# An antibody Fv against a Halomonas cupin, edit by edit

The starting design is an antibody Fv that sits against the strands and an adjoining loop of a cupin domain-containing protein from Halomonas. Nothing here has been measured: every structure and every effect on binding is a prediction.

Target sequence: MGAGFARWEGAEVAWTVLYDEVIFVIEGELEVTAAGETHRVTPGQMLWIPEGTELIYGGQALFGYALYPGNWKALHGME

Starting design: VH: EVQLVESGGGLVKPGGSLKLSCAASGFTFSKYQMSWVRQTPEKRLELVAHILRRGLFTYYPDTVKGRFTISRDNAKNTLYLQMSSLKSEDTAMYYCTRDEGPGIPFAYWGQGTTLTVSS VL: DIVMTQSHKFMSTSVGDRVSITCKASQDIQDYLAWYQQRPGQSPKLLIYSADTRFTGVPDRFTGSGSGTDFTFTISSVQAEDLAVYYCQQYFRLPTTFGGGTKLEIK

HC and LC denote the binder's heavy and light chains, each numbered sequentially. HC CDR-H2 wraps around target Glu54, offering it backbone hydrogen bonds while resting on the nearby Ala14, Trp15, Thr16 and Ile56. HC Pro102, in CDR-H3, also leans on target Trp15. LC CDR-L1 and CDR-L3 cover the target from Glu9 to Glu12. Each step edits the parent sequence, the best design so far, and is judged against it.

## The two sides of target Ile56

HC Leu52 nestles against target Ala14, Trp15 and Glu54, while HC Phe57 lies on target Ile56 and bonds to Glu54 through its backbone. Should HC p.Leu52Phe + p.Phe57Arg be considered a gain-of-binding variant?

No, it is predicted to lose binding, and the edits are dropped. No reliable pose emerges, so there are no new contacts to inspect. Extra bulk at HC 52 or a charge beside the hydrophobic target Ile56 could be responsible.

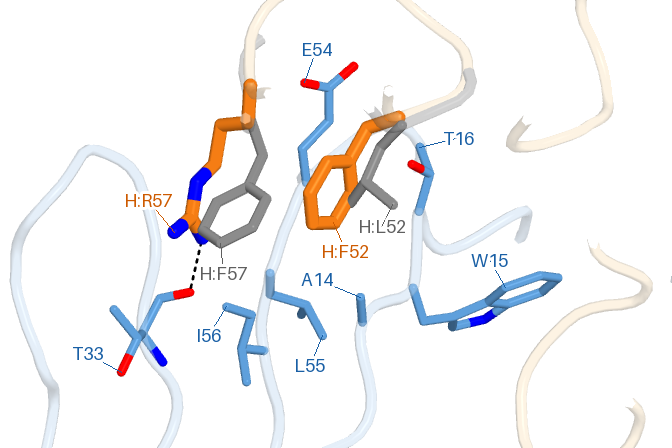
HC p.Leu52Phe + p.Phe57Arg near target Ala14, Trp15, Glu54 and Ile56, with old side chains in gray, new ones in orange and target residues in blue. Dashes in these pictures mark polar contacts in a single prediction; the text follows the consensus of the predictions, so the two can differ.

LC Leu94, in CDR-L3, also touches target Ile56, and its backbone hydrogen-bonds to target Glu12. Is the predicted effect of LC p.Leu94Ser on affinity positive, negative, or null?

Negative, so the leucine stays. Again the complex cannot be placed with confidence. Serine is small and polar, and plausibly gives up a useful hydrophobic contact.

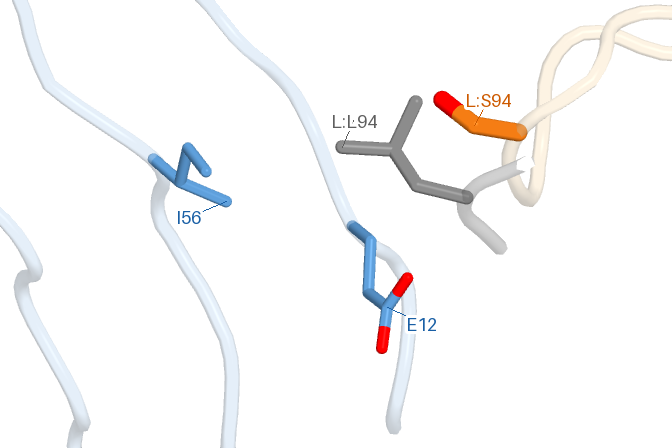
LC p.Leu94Ser with target Glu12 and Ile56.

## The tip of CDR-H2

HC Arg53 rests on target Thr16 and Leu18, with backbone bonds to Thr16 and Glu54. HC Arg54 lies across target Thr16, Gly52 and Glu54, bonding to the last two. LC Arg93 bonds to the backbone of target Gly10 and leans on Glu12. Can you tell me whether HC p.Arg53Leu + HC p.Arg54Tyr + LC p.Arg93Lys improves or worsens predicted binding?

It improves it, and all three edits enter the parent sequence. HC Leu53 keeps the backbone bonds but lets go of target Leu18. HC Tyr54 covers the same patch as the arginine, without the bond to target Gly52, and LC Lys93 preserves its predecessor's contacts. Less flexible, uncharged side chains may suit the surface around target Thr16, though no single edit can take the credit.

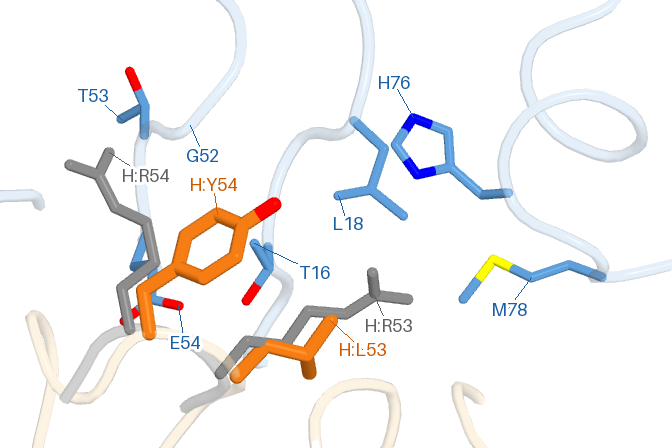
HC p.Arg53Leu + p.Arg54Tyr with target Thr16, Leu18, Gly52 and Glu54.

HC Leu56 lies against target Glu54 and gives it a backbone bond, whereas HC Gly101, in CDR-H3, has no lasting contact. Could I trouble you to assess whether HC p.Leu56Lys + p.Gly101Arg makes a better or a worse binder?

A better one, by prediction, and both edits carry forward. HC Lys56 retains the hold on target Glu54 and adds a hydrogen bond to the backbone of Gly52. HC Arg101 finds no steady partner, while HC Lys31 now touches target Met78. A lysine beside a glutamate is an appealing explanation, but the two edits are not tested apart.

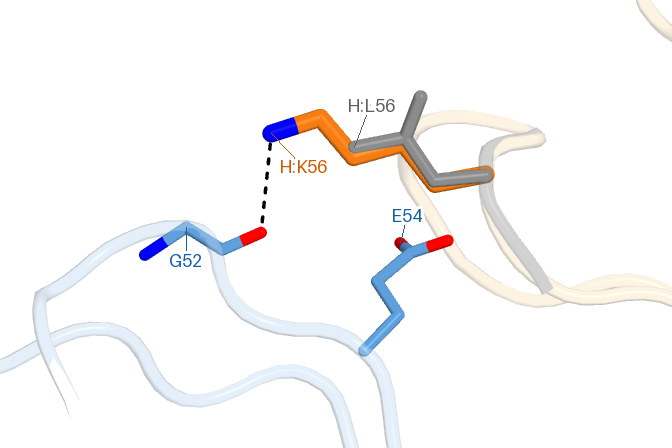
HC p.Leu56Lys with target Gly52 and Glu54.

## Along the target from Glu9 to Thr16

HC Gln33, in CDR-H1, hydrogen-bonds to the backbone of target Ala14, and LC Leu94 still meets target Glu12 and Ile56. How would binding shift if the binder took on HC p.Gln33Phe + LC p.Leu94Asn?

It would probably not shift, so the parent sequence stands. HC Phe33 trades the hydrogen bond for packing on target Trp15 and Thr16. LC Asn94 keeps the backbone bond to target Glu12 but loses Ile56, and HC Lys31 moves its bond with target His76 to that residue's backbone. Gains and losses may simply cancel.

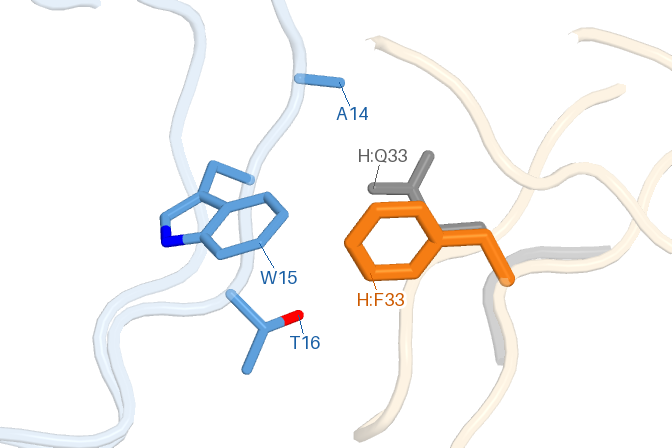
HC p.Gln33Phe with target Ala14, Trp15 and Thr16.

LC Gln30, in CDR-L1, hydrogen-bonds to the backbone of target Glu9. Say we engineered LC p.Gln30Phe into the binder. Gain, loss, or no real change?

No real change is predicted, and the glutamine remains. The ring rests on target Glu9 in place of the bond, and HC Lys31 slips off target Met78. This edge of the interface seems to accept either kind of contact.

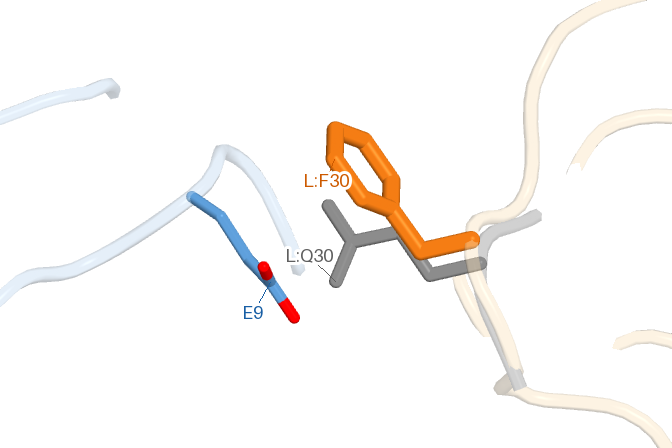
LC p.Gln30Phe with target Glu9.

## Around the target's Glu54 strand

HC Phe57 sits on target Glu54 and Ile56, with its backbone bonded to Glu54. Should HC p.Phe57Leu be considered a gain-of-binding variant?

Yes, it is predicted to gain binding, and it becomes the parent sequence. HC Leu57 keeps those contacts and adds target Leu55, although HC Lys31 loses touch with target Met78. This edit stands alone, so the credit is clear. A branched hydrophobic side chain probably fits this strand more closely than a flat ring.

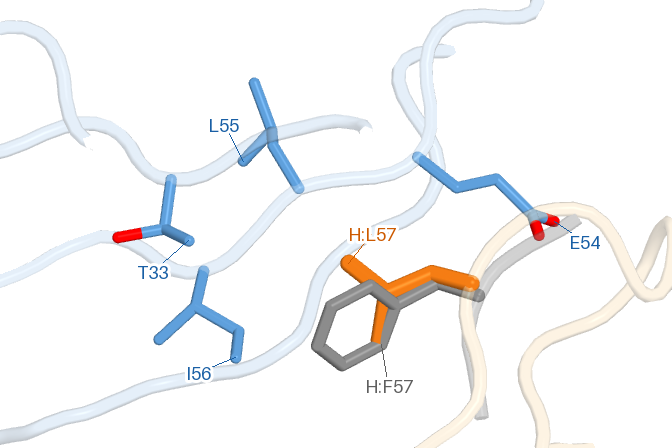
HC p.Phe57Leu with target Thr33, Glu54, Leu55 and Ile56.

HC Lys31 bonds to the backbone of target His76, HC Leu53 rests on target Thr16, and the backbones of HC Leu53 and Gly55 both bond to target Glu54. Is the predicted effect of HC p.Lys31Ile + p.Leu53Tyr + p.Gly55Glu on affinity positive, negative, or null?

Strongly negative, and the set is discarded. HC Ile31 exchanges the hydrogen bond for contact with target Met78, HC Tyr53 adds target Leu18, and the backbone bonds to Glu54 survive. These contacts hardly explain so large a drop. HC Glu55 may be repelled by target Glu54, or the turn may need glycine's flexibility.

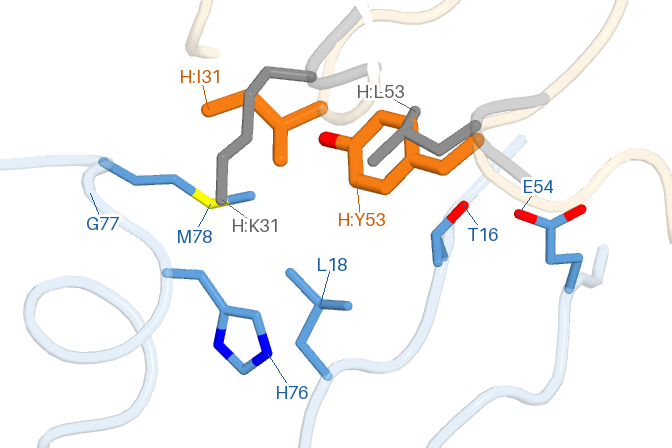
HC p.Lys31Ile + p.Leu53Tyr with target Thr16, Leu18, Glu54, His76 and Met78.

## CDR-L3 near target Glu12

LC Tyr91 only grazes target Glu12. Can you tell me whether LC p.Tyr91Gln improves or worsens binding?

Neither; the prediction is neutral, and the edit is not kept. LC Gln91 is just as marginal a neighbor of target Glu12, so little seems to be at stake.

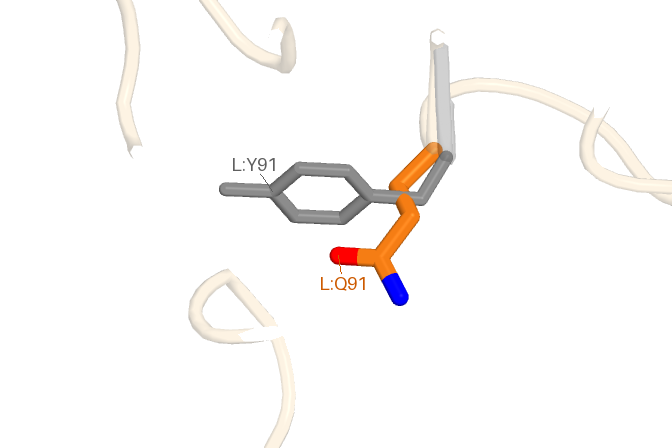
LC p.Tyr91Gln, with no target residue near enough to draw.

Could I trouble you to assess whether LC p.Tyr91Val, at that same lightly touching tyrosine, makes a better or a worse binder?

Neither; predicted binding stays comparable and the tyrosine remains. LC Val91 has no consistent target contact, while HC Lys31 picks up target Met78 and HC Pro102 picks up Val13. With aromatic, polar and branched residues performing alike, LC 91 probably contributes little.

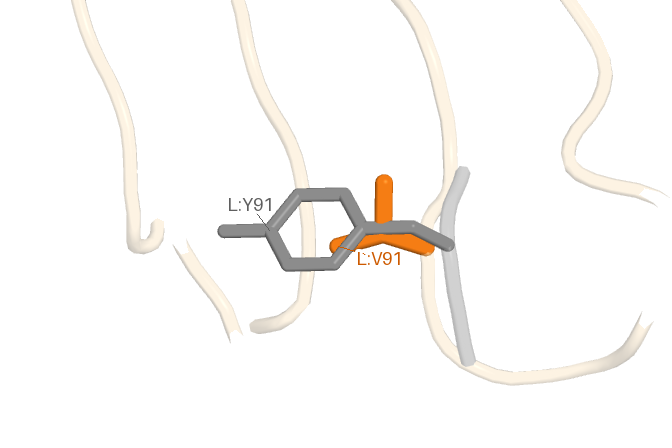
LC p.Tyr91Val, with no target residue in drawing range.

## Beside target Ala14 and Trp15

HC His50 just brushes target Ala14, and HC Leu52 fits against target Ala14, Trp15 and Glu54. How would binding shift if the binder took on HC p.His50Glu + p.Leu52Phe?

It would likely weaken sharply, so neither edit is kept. HC Glu50 makes no steady contact, and HC Phe52 extends to target Leu55. Meanwhile hydrogen bonds vanish between HC Gln33 and target Ala14, HC Leu53 and target Glu54, and HC Lys56 and target Gly52. The larger ring may prop the loop away, consistent with the earlier variant carrying it, but the new negative charge could also be at fault.

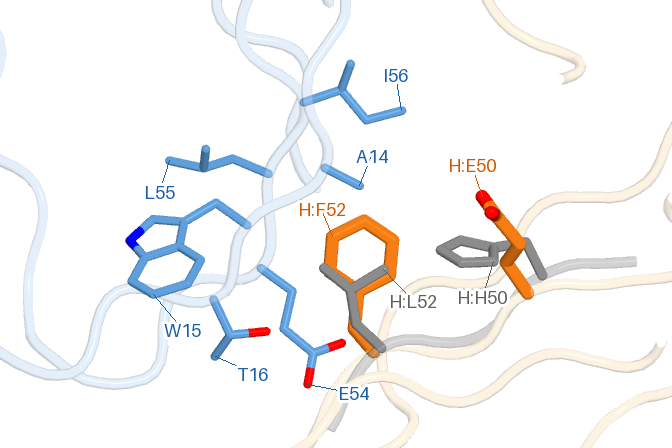
HC p.His50Glu + p.Leu52Phe with target Ala14, Trp15, Glu54 and Leu55.

HC Pro102 leans on target Trp15. Say we engineered HC p.Pro102Ile into the binder. Gain, loss, or no real change?

No real change is expected, and the proline stays. HC Ile102 has no stable contact with the target, suggesting that the proline's packing matters little.

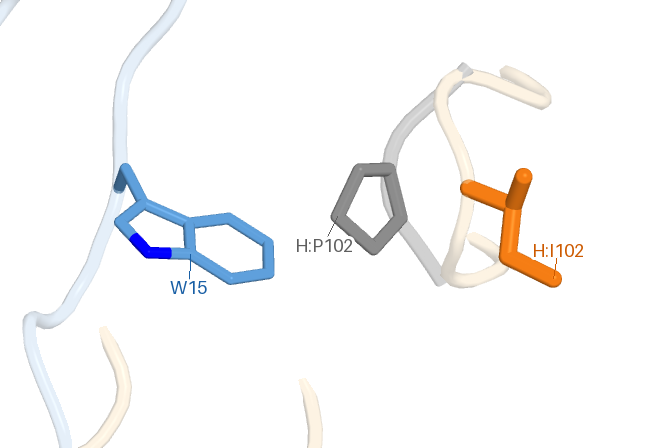
HC p.Pro102Ile with target Trp15.

## Across CDR-L3 and CDR-H2

In the current parent sequence, LC Leu94 rests on both target Glu12 and Ile56, with its backbone bonded to Glu12. Should LC p.Leu94Ser be considered a gain-of-binding variant in this setting?

No, it is again predicted to lose binding and is set aside. This time a pose shows the backbone bond intact and the packing gone. That supports a role for leucine's hydrophobic bulk. Asparagine also lost target Ile56 without an overall penalty, but its companion edit may have compensated.

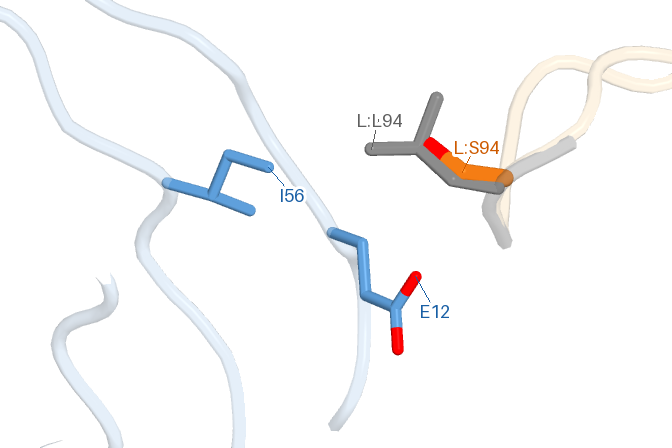
LC p.Leu94Ser with target Glu12 and Ile56.

HC Tyr54 now spans target Thr16, Leu18, Gly52 and Glu54, while LC Lys93 bonds to the backbone of target Gly10 and lies against Glu12. Is the predicted effect of HC p.Tyr54Gly + LC p.Lys93Ala on affinity positive, negative, or null?

Negative by a wide margin, and the parent sequence is retained. HC Gly54 keeps only its backbone bond to target Glu54, and LC Ala93 scarcely reaches target Glu12. The bonds from HC Leu53 to target Glu54 and HC Lys56 to target Gly52 also disappear. Stripping both side chains probably loosens both loops, in unknown proportion.

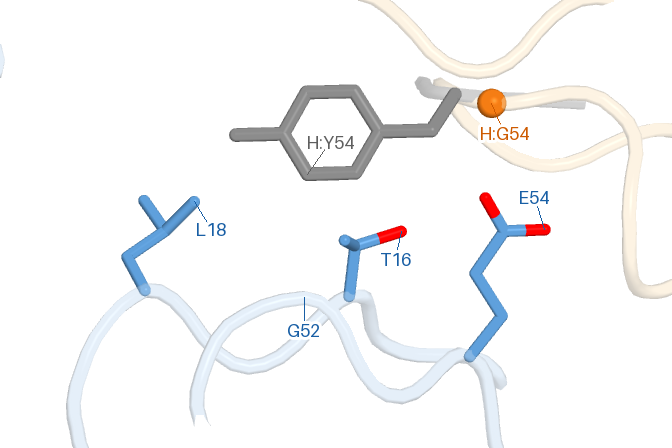
HC p.Tyr54Gly with target Thr16, Leu18, Gly52 and Glu54.

HC Leu52 still packs against target Ala14, Trp15 and Glu54, and the backbone of HC Gly55 bonds to that glutamate. Can you tell me whether HC p.Leu52Lys + p.Gly55Arg improves or worsens predicted binding?

It worsens it greatly, and the edits are rejected. No trustworthy pose is found. Lysine may be too polar for the leucine's niche. And since variants with either charge at HC 55 fare badly, losing glycine is a more consistent suspect there than repulsion.

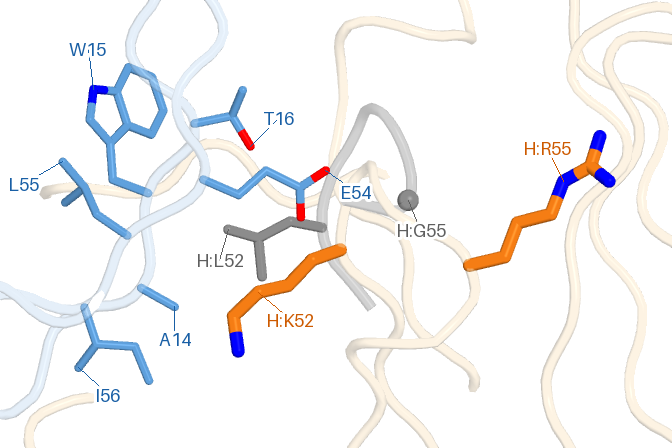
HC p.Leu52Lys + p.Gly55Arg with target Ala14, Trp15, Thr16 and Glu54.

## What this target wants

The best design carries HC p.Arg53Leu + p.Arg54Tyr + p.Leu56Lys + p.Phe57Leu + p.Gly101Arg and LC p.Arg93Lys. It is predicted to bind far better than the starting design, with a confidently modelled interface.

Final sequence: VH: EVQLVESGGGLVKPGGSLKLSCAASGFTFSKYQMSWVRQTPEKRLELVAHILLYGKLTYYPDTVKGRFTISRDNAKNTLYLQMSSLKSEDTAMYYCTRDERPGIPFAYWGQGTTLTVSS VL: DIVMTQSHKFMSTSVGDRVSITCKASQDIQDYLAWYQQRPGQSPKLLIYSADTRFTGVPDRFTGSGSGTDFTFTISSVQAEDLAVYYCQQYFKLPTTFGGGTKLEIK

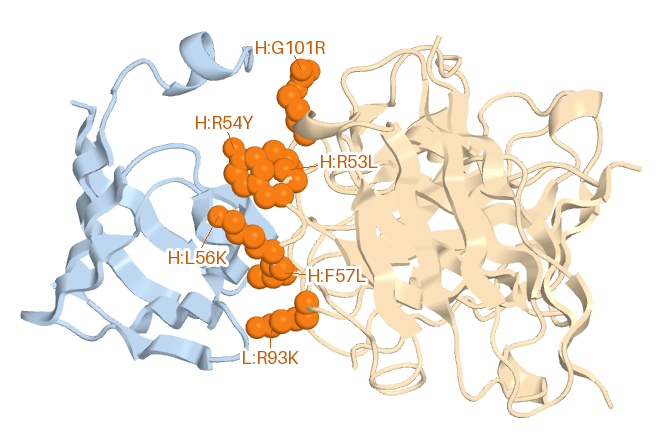
The whole final complex, with the target in pale blue, the binder in pale orange and side chains that differ from the start as orange spheres.

Above all, the predictions favor a CDR-H2 whose backbone, from HC 53 to 57, cradles target Glu54. Around it they favor leucine at HC 52 and 53, a broad tyrosine at HC 54, glycine at HC 55 and lysine at HC 56, though that evidence comes from combined edits. The clearest single gain is leucine at HC 57, against target Leu55 and Ile56.

On the light chain, the predictions favor a long, basic side chain at LC 93 near target Gly10 and Glu12, and hydrophobic leucine at LC 94 against target Ile56. LC 30, LC 91 and HC 102 tolerate the replacements tried.

They argue against serine at LC 94 and against combinations that put a ring or a charge at HC 52, replace HC Gly55, or strip HC 54 and LC 93. Positive charge near target Glu54 is no guarantee of better predicted binding: it seems to help only where the loop keeps its fit.